The target is an archaeal PaaI family thioesterase.

Target sequence: MDRDAILARMSDDAKPYIDAIVDMYEAPFARYIGIEIESLEKDRAVCSLELRPELMNSMGRGHGGAVYALIDHTFAIACNMSHPSTGQSNNVVFYRPASGKLTAVCVPINRSRSLEMYDVRVLNGEGKLVASSTCTAFVLRSE

Starting nanobody, numbered sequentially along the chain rather than by an antibody scheme: EVQLVESGGGLVQAGGSLRLSCVASGIILDSFMNAWYRQPPGNERDWVATILHGTTVAADSVKGRFTVSRDNAKNTLYLQMNSLEPEDTATYYCWDYSNDIWGQGTLVTVSS

Backbone model:
């Protein structure tokens, strides 16, 4: 999707950060996996992934690595939206086999001076929980 | 007693709007995850939309037309339905993830 399509998915409070969002959206790995933006609010992100055959595990279900990629990218958008940070940890739990279209929702749950914690939940097309993660970002400061 | 009670269903013409309400009693709708599902006549229950920590997602079939919201002061979940189509005819149910409870449902009929 182009810049205007991304803007159309952003709330007003997220629009000032469009340049950072476009840069992260265009990351080669995210384009290769096929992660798309569904909606953005300030420091909150909803992304999706349509699972294709190349993303399956040996049992014909969505590979855990593909689900992890969706989680990590959605988290990266949220935590780097309004200021630069680096992912420090993702603690992922899988609940259900992944298939079809997956939707990840990332929201902040706690902020301190140097560490920010985010909650990521992955739903399938039936609205059922596929995976969850607690993600920690280390805030990068120049001062 | 713990229950969810939906209301606001009824008959509406195609292109119209309705707002459904789901009032919780005996529990507090927490900020984690609440959802709307619907069951069209003779079909299985389908996911409509979810609110999770104030962020919303919707099924592709209703995206851009339906909006879920929550008013914590009134302990109420809402579904704003716009641009209704005959295919939206269903019994609509609200669901609370934390307590795994469902409402009794409210019928929405969209006429052509």
């Amino acid at each position: 999707m182009d810049r205007d399509a991304i803007l159309a998915r952003m709330s007003d409070d997220a629009k000032p950060y469009i340049d950072a969002i476009v840069d992260m959206y265009e990351a080669p790995f995210a384009r290769y996996i096929g992660i798309e933006i569904e909606s953005l609010e300030k420091d909150r992100a909803v992304c999706s992934l349509e699972l294709r055959p190349e993303l399956m595990n040996s049992m014909g279900r969505g590979h855990g690595g593909a689900v992890y990629a969706l989680i990590d990218h959605t988290f990266a958008i949220a935590c780097n939206m309004s200021h630069p940070s680096t992912g420090q940890s993702n603690n992922v739990v899988f609940y259900r086999p992944a298939s079809g279209k997956l939707t990840a929702v990332c929201v902040p749950i706690n902020r301190s001076r140097s560490l920010e914690m985010y909650d990521v939940r992955v739903l399938n097309g039936e609205g059922k929980l596929v995976a969850s993660s607690t993600c920690t970002a280390f805030v990068l400061r120049s001062e | 007693e713990v229950q969810l009670v939906e209301s606001g269903g009824g008959l509406v013409q195609a292109g119209g709007s309705l707002r459904l309400s789901c009032v919780a009693s005996g529990i507090i709708l927490d900020s984690f995850m609440n959802a709307w599902y619907r069951q069209p006549p003779g079909n299985e229950r389908d996911w409509v939309a979810t609110i999770l920590h104030g962020t919303t997602v919707a099924a592709d079939s209703v995206k851009g037309r339906f909006t879920v919201s929550r008013d914590n002061a009134k302990n109420t979940l809402y579904l704003q339905m716009n641009s209704l189509e005959p295919e939206d005819t269903a019994t609509y149910y609200c669901w609370d993830y934390s307590n795994d409870i469902w409402g009794q449902g409210t019928l929405v009929t969209v006429s052509s």

All structures and outcomes described here are predictions from a structural model, and none has been verified by measurement.

Is binding preserved, improved or reduced with valine in place of Gly54, a CDR2 residue of the binder that only grazes the target's Arg44?

Reduced, by prediction, so the starting nanobody remains the parent sequence, the best design so far. Val54 rests against Arg44, but the binder's His53 and Thr55 lose their hydrogen bonds to that arginine, and its Val57 leaves the target's Thr103. Glycine permits backbone angles that a branched residue resists, so valine probably distorts this turn.

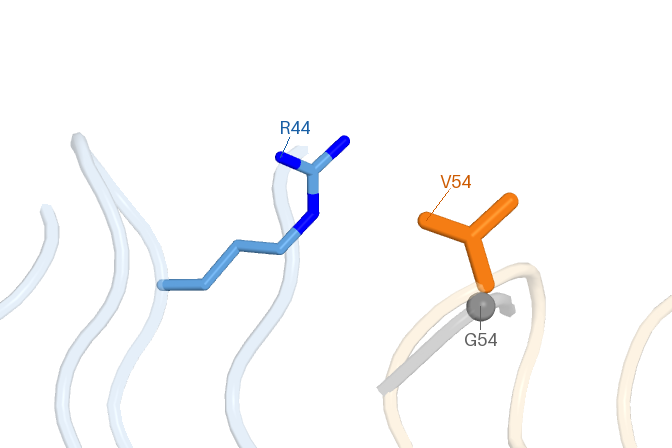
Valine in place of Gly54 near the target's Arg44, with old side chains in gray, new ones in orange and target residues in blue. Dashes in these pictures mark polar contacts in a single prediction; the text goes by what most predictions agree on, which may be fewer bonds.

Suppose leucine goes in place of Asn34, a CDR1 residue with no lasting contact with the target. What happens to binding?

Predicted binding increases, and this variant becomes the parent sequence. Leu34 makes no lasting contact either, but its neighbor Met33 now lies against the target's Leu123. The benefit seems indirect, perhaps because a hydrophobic side chain settles CDR1 into a more useful position.

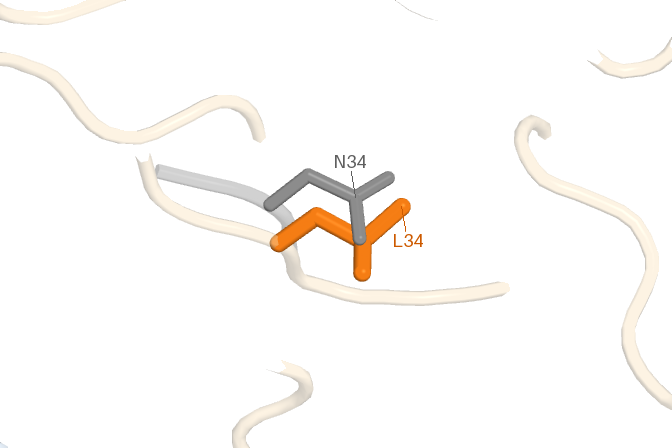
Leucine in place of Asn34, with no target residue near enough to draw.

The next variant has proline in place of Gly54, asparagine in place of Thr55 and phenylalanine in place of Tyr97. In the parent sequence, Gly54 grazes the target's Arg44, Thr55 hydrogen-bonds to Arg44 and leans on Val105, and Tyr97 in CDR3 brushes Leu129. Is the variant a tighter or a looser binder?

Much looser, the model predicts, and it is discarded. No reliable binding position emerges, so there are no new contacts to inspect. A rigid proline may suit the glycine turn poorly, but the three replacements cannot be judged separately.

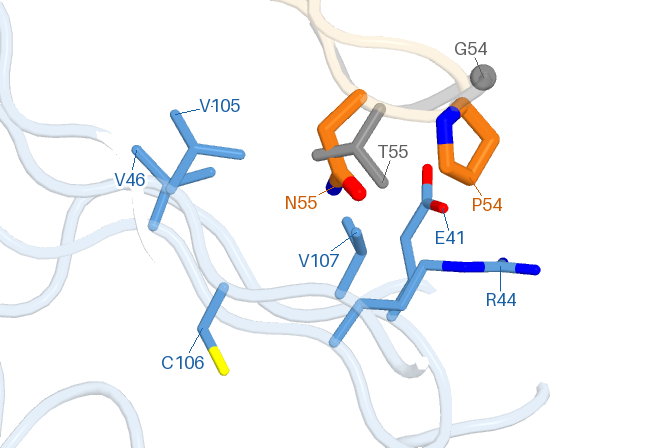
Asparagine in place of Thr55 and proline in place of Gly54, near the target's Arg44, Val46, Val105 and Val107.

What is the binding outcome of glutamate in place of Met33, which lies against the target's Leu123?

A predicted reduction, so Met33 stays. Glu33 forms a salt bridge with the target's Arg121, and the binder's Leu52 picks up Leu123, but the binder's Tyr37 loses a hydrogen bond to the backbone of the target's Gly127. A charge so close to hydrophobic Leu123 may cost more than the salt bridge repays.

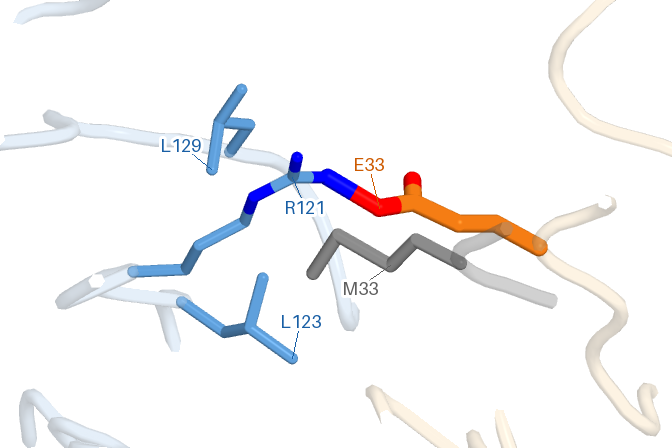
Glutamate in place of Met33, with the target's Arg121, Leu123 and Leu129.

Consider alanine in place of Leu52, alanine in place of Gly54 and lysine in place of Tyr97. Leu52 sits against the target's Val105 and Arg121, while Gly54 and Tyr97 just reach Arg44 and Leu129, respectively. Would dropping this variant mean missing a better binder?

No, it can go, as predicted binding declines sharply. The model cannot place it on the target with confidence. Shortening Leu52 plausibly leaves a gap over Val105, although the other replacements may also contribute.

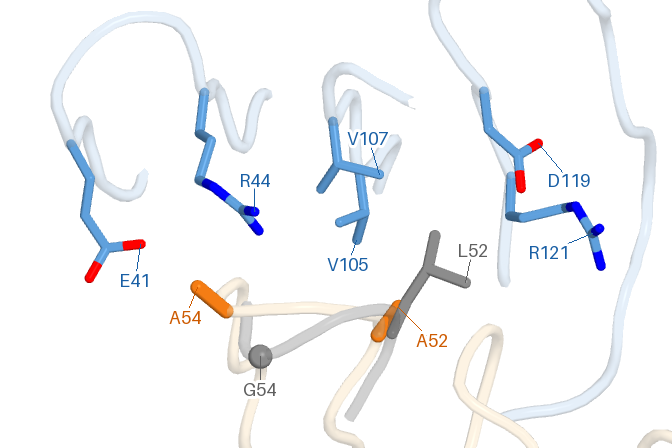
Alanine in place of both Leu52 and Gly54, overlaid on the parent's pose near the target's Arg44, Val105 and Arg121.

Is binding preserved, improved or reduced with glutamine in place of Thr50, methionine in place of Leu52 and threonine in place of Val57? Thr50 touches the target's Leu123, Leu52 touches Val105 and Arg121, and Val57 covers Val46, Thr103 and Val105.

Greatly reduced in the prediction, and the parent sequence stands. The binder's placement is too uncertain to assign contacts. All three positions face a largely hydrophobic patch on the target's strands, and together the replacements probably make the binder too polar or the wrong shape for it.

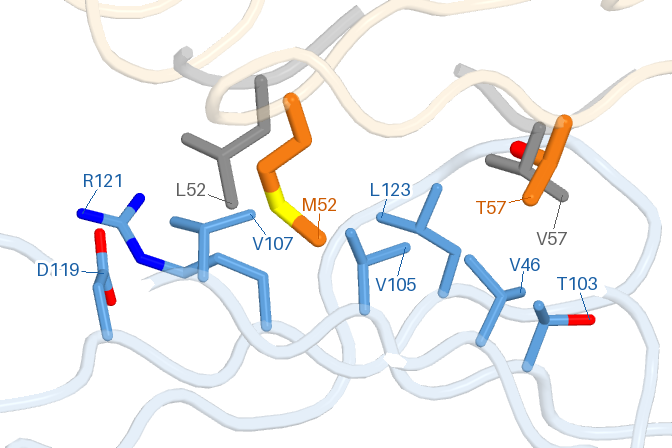
Methionine in place of Leu52 and threonine in place of Val57, overlaid on the parent's pose near the target's Val46, Thr103, Val105 and Arg121.

Phe32 in CDR1 lay against the target's Arg121 in the starting nanobody but has no steady contact in the parent sequence. What happens to binding with aspartate in place of Phe32?

Computed binding increases, and Asp32 joins Leu34 in the new parent sequence. The aspartate forms a salt bridge with Arg121, while the binder's Met33 loses its close contact with the target's Leu123. Trading an idle aromatic ring for a small residue that engages the arginine is the likely gain.

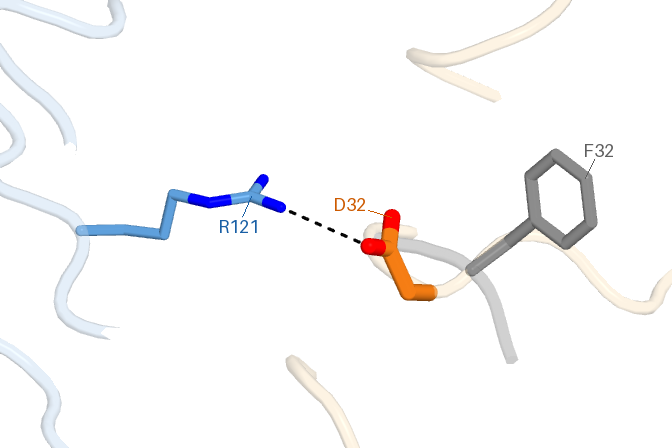
Aspartate in place of Phe32, with the target's Arg121.

Now take lysine in place of Asp32, arginine in place of Leu52 and serine in place of His53. Asp32 pairs with the target's Arg121, Leu52 lies on Val105 and Arg121, and His53 touches Val107 and hydrogen-bonds through its backbone to Arg44. Is this variant tighter or looser than the parent sequence?

Far looser by prediction, so it is set aside. No dependable complex is modelled. Two new positive charges near Arg121 would be expected to repel it, and serine offers Val107 little surface, but the share of each replacement is unknown.

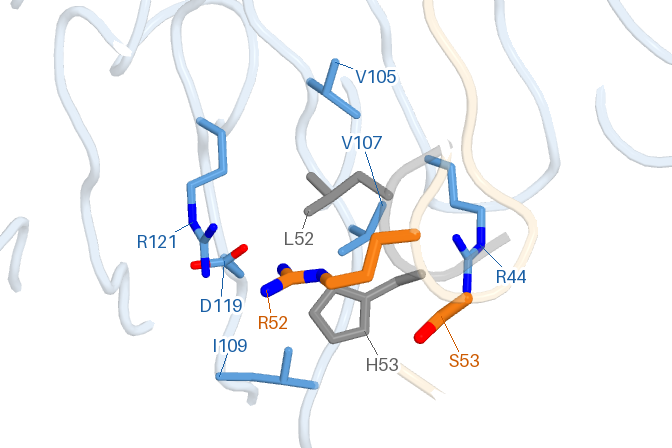
Arginine in place of Leu52 and serine in place of His53, overlaid on the parent's pose near the target's Arg44, Val105, Val107 and Arg121.

What is the binding outcome of aspartate in place of Ser98, a CDR3 residue that makes no steady contact with the target?

No meaningful shift is predicted, and Ser98 is retained. Asp98 also stays clear of the target, so its charge apparently has nothing to pair with or disturb.

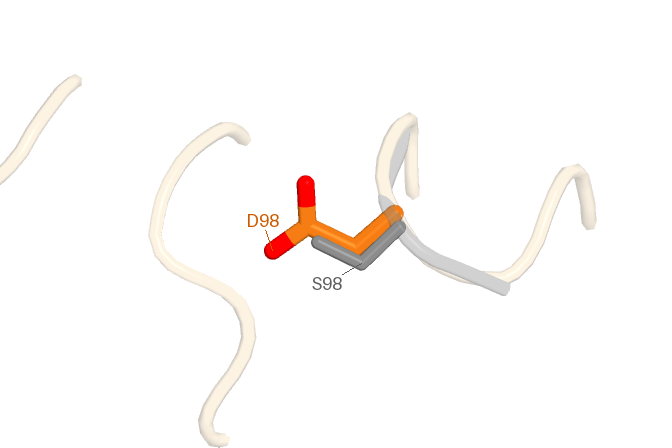
Aspartate in place of Ser98, with no target residue within drawing range.

The binder's Val57 covers the target's Val46, Thr103 and Val105. Would passing over the variant with glutamine in place of Val57 mean missing a better binder?

No. Predicted binding falls steeply, and the valine stays. Gln57 keeps only the contact with Thr103. Because this replacement comes alone, it shows that the position is sensitive: a long, polar side chain probably fits badly beside the target's two valines. The earlier threonine here was also polar, though its own effect was not isolated.

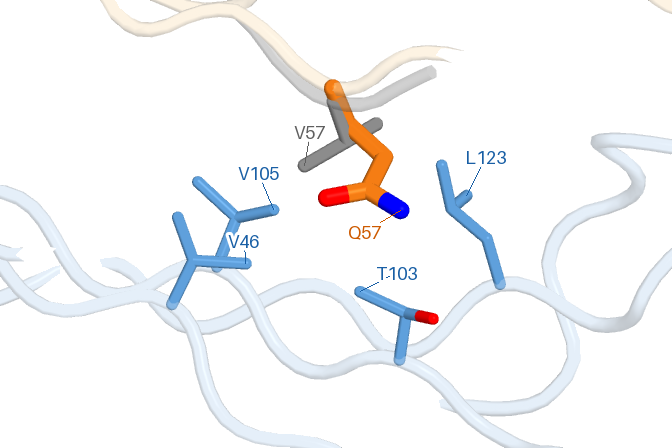
Glutamine in place of Val57, with the target's Val46, Thr103, Val105 and Leu123.

Is binding preserved, improved or reduced with proline in place of Asp32, isoleucine in place of Leu52 and proline in place of Thr56? Asp32 makes the salt bridge to the target's Arg121, Leu52 touches Val105 and Arg121, and Thr56 has no regular partner.

Preserved, according to the model, and the parent sequence is unchanged. Pro32 rests on Arg121, and Ile52 keeps leucine's contacts and adds Leu123. The binder's His53 gains the target's Asp119, while its Val57 slips off Thr103 and Val105. New packing may offset what is lost, so the salt bridge appears replaceable in this combination.

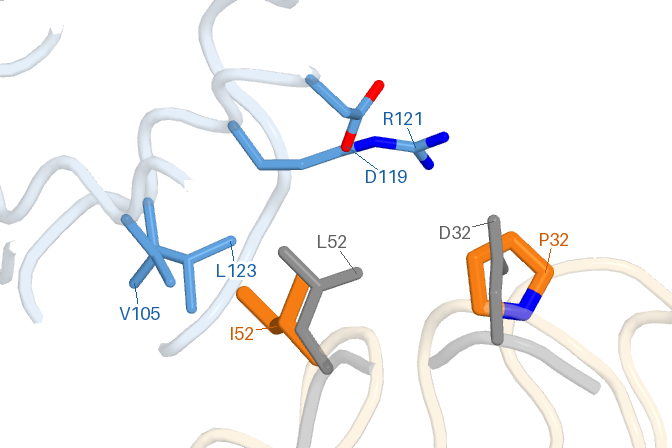
Isoleucine in place of Leu52 and proline in place of Asp32, with the target's Val105, Asp119, Arg121 and Leu123.

Suppose arginine goes in place of His53, tyrosine in place of Ala58 and alanine in place of Tyr97. His53 meets the target's Arg44 and Val107, Ala58 has no steady contact, and Tyr97 now lies against Leu129. What happens to binding?

Predicted binding stays put, and none of the three is carried forward. Arg53 keeps both of histidine's contacts and adds a salt bridge with the target's Asp119, but it also comes close to the like charge of Arg121. Tyr58 and Ala97 make no steady contact, and the binder's Val57 loses the target's Val105. The gains and losses may simply cancel.

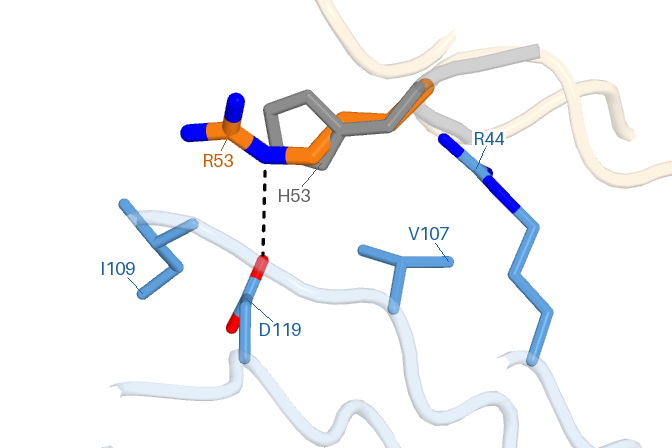
Arginine in place of His53, with the target's Arg44, Val107, Ile109 and Asp119.

Thr56 in CDR2 has no lasting contact with the target. Relative to the parent sequence, is the variant with glutamine in place of Thr56 tighter or looser?

Neither; predicted affinity is about the same, and Thr56 remains. Gln56 only brushes the target's Val46. Unlike its neighbor at 57, this side chain seems to point mostly away from the interface.

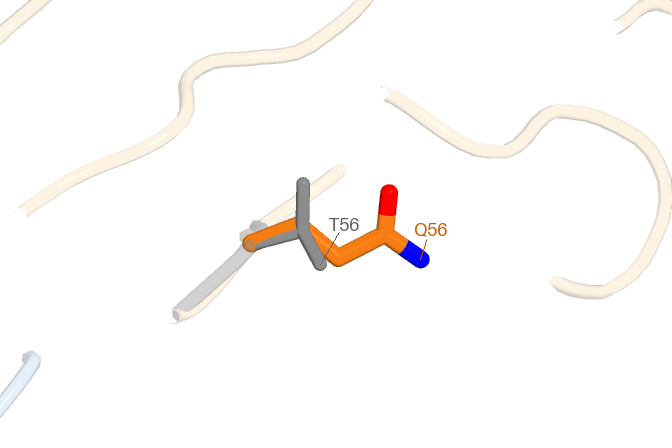
Glutamine in place of Thr56, with no target residue close enough to show.

What is the binding outcome of asparagine in place of Asp32, glutamate in place of Thr50 and valine in place of Leu52? Asp32 pairs with the target's Arg121, Thr50 rests on Leu123, and Leu52 spans Val105 and Arg121.

A large predicted reduction, leaving the parent sequence as it is. The model finds no trustworthy way to seat this variant. It gives up the charge at 32, puts a charge against hydrophobic Leu123 and shortens the side chain at 52, any of which could contribute.

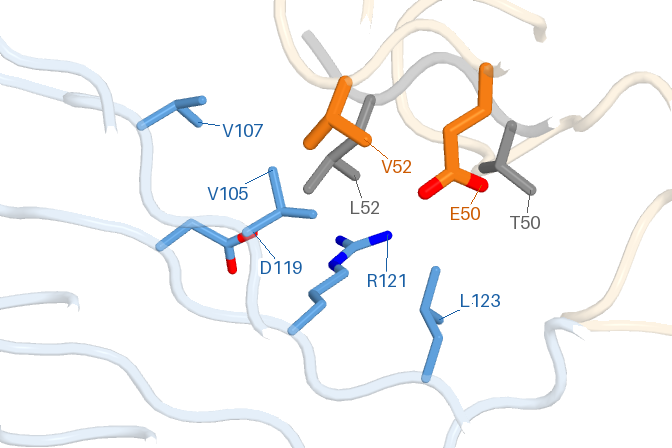
Valine in place of Leu52 and glutamate in place of Thr50, near the target's Val105, Arg121 and Leu123.

Consider glutamine in place of Met33, isoleucine in place of His53 and valine in place of Thr55. Met33 now only skims the target's Arg121, Leu123 and Gly127. His53 and Thr55 both hydrogen-bond to Arg44 and touch Val107 and Val105, respectively. Would dropping this variant mean missing a better binder?

Yes, it is predicted to bind better, and all three replacements are kept. Gln33 hydrogen-bonds to the backbone of the target's Gly127, Ile53 spreads across Val105, Val107, Asp119 and Arg121, and Val55 stays on Val105. The binder's Leu52 gains the target's Leu123, its Val57 loses Val105, and its Asp60 comes near the like charge of the target's Glu50. Both hydrogen bonds to Arg44 disappear, so broader hydrophobic packing and the new bond to Gly127 probably outweigh them, though no single replacement can take the credit.

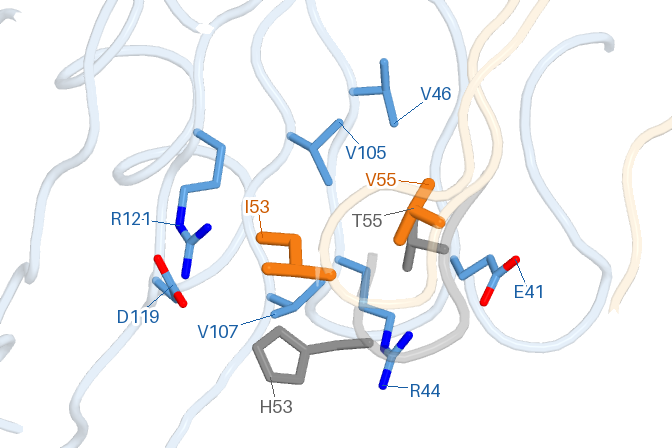
Isoleucine in place of His53 and valine in place of Thr55, with the target's Arg44, Val105, Val107, Asp119 and Arg121.

That variant is the best design overall. It carries Asp32, Gln33, Leu34, Ile53 and Val55, has a confidently modelled interface and is predicted to bind far better than the starting nanobody.

Final sequence: EVQLVESGGGLVQAGGSLRLSCVASGIILDSDQLAWYRQPPGNERDWVATILIGVTVAADSVKGRFTVSRDNAKNTLYLQMNSLEPEDTATYYCWDYSNDIWGQGTLVTVSS

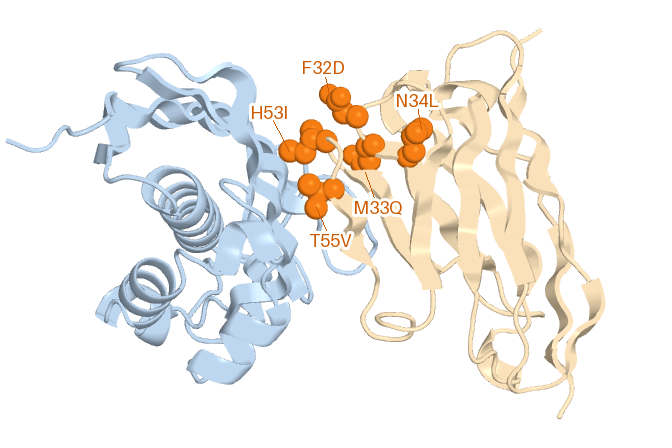
The final complex, with the target in pale blue, the binder in pale orange and the side chains that differ from the start as orange spheres.

For this target, the predictions favor a CDR2 that covers the strand surface around the target's Thr103, Val105, Val107 and Leu123 with mostly aliphatic side chains. That means leucine or perhaps isoleucine at binder position 52, isoleucine at 53, and valine at 55 and 57, alongside a small threonine at 50 and glycine at 54. In CDR1 they favor aspartate at 32 to meet the target's Arg121, neutral glutamine at 33 to reach the backbone of Gly127, and leucine at 34 as likely indirect support.

The binder's framework also contributes, though it was never varied. Its Tyr37 and Trp47 hold the target's Glu126 and Gly127 loop, while its Asp60 and Lys63 pair with the target's Lys101 and Glu38, respectively. Binder positions 56 and 98 look tolerant, and hydrogen bonds to the target's Arg44 appear dispensable.

The predictions most clearly disfavor glutamine at binder position 57, valine at 54 and glutamate at 33. With less certainty, because these came in combinations, they also disfavor other replacements of Gly54, long polar or charged residues at 50, shorter side chains at 52, and positive charges at 32 and 52 facing the target's Arg121.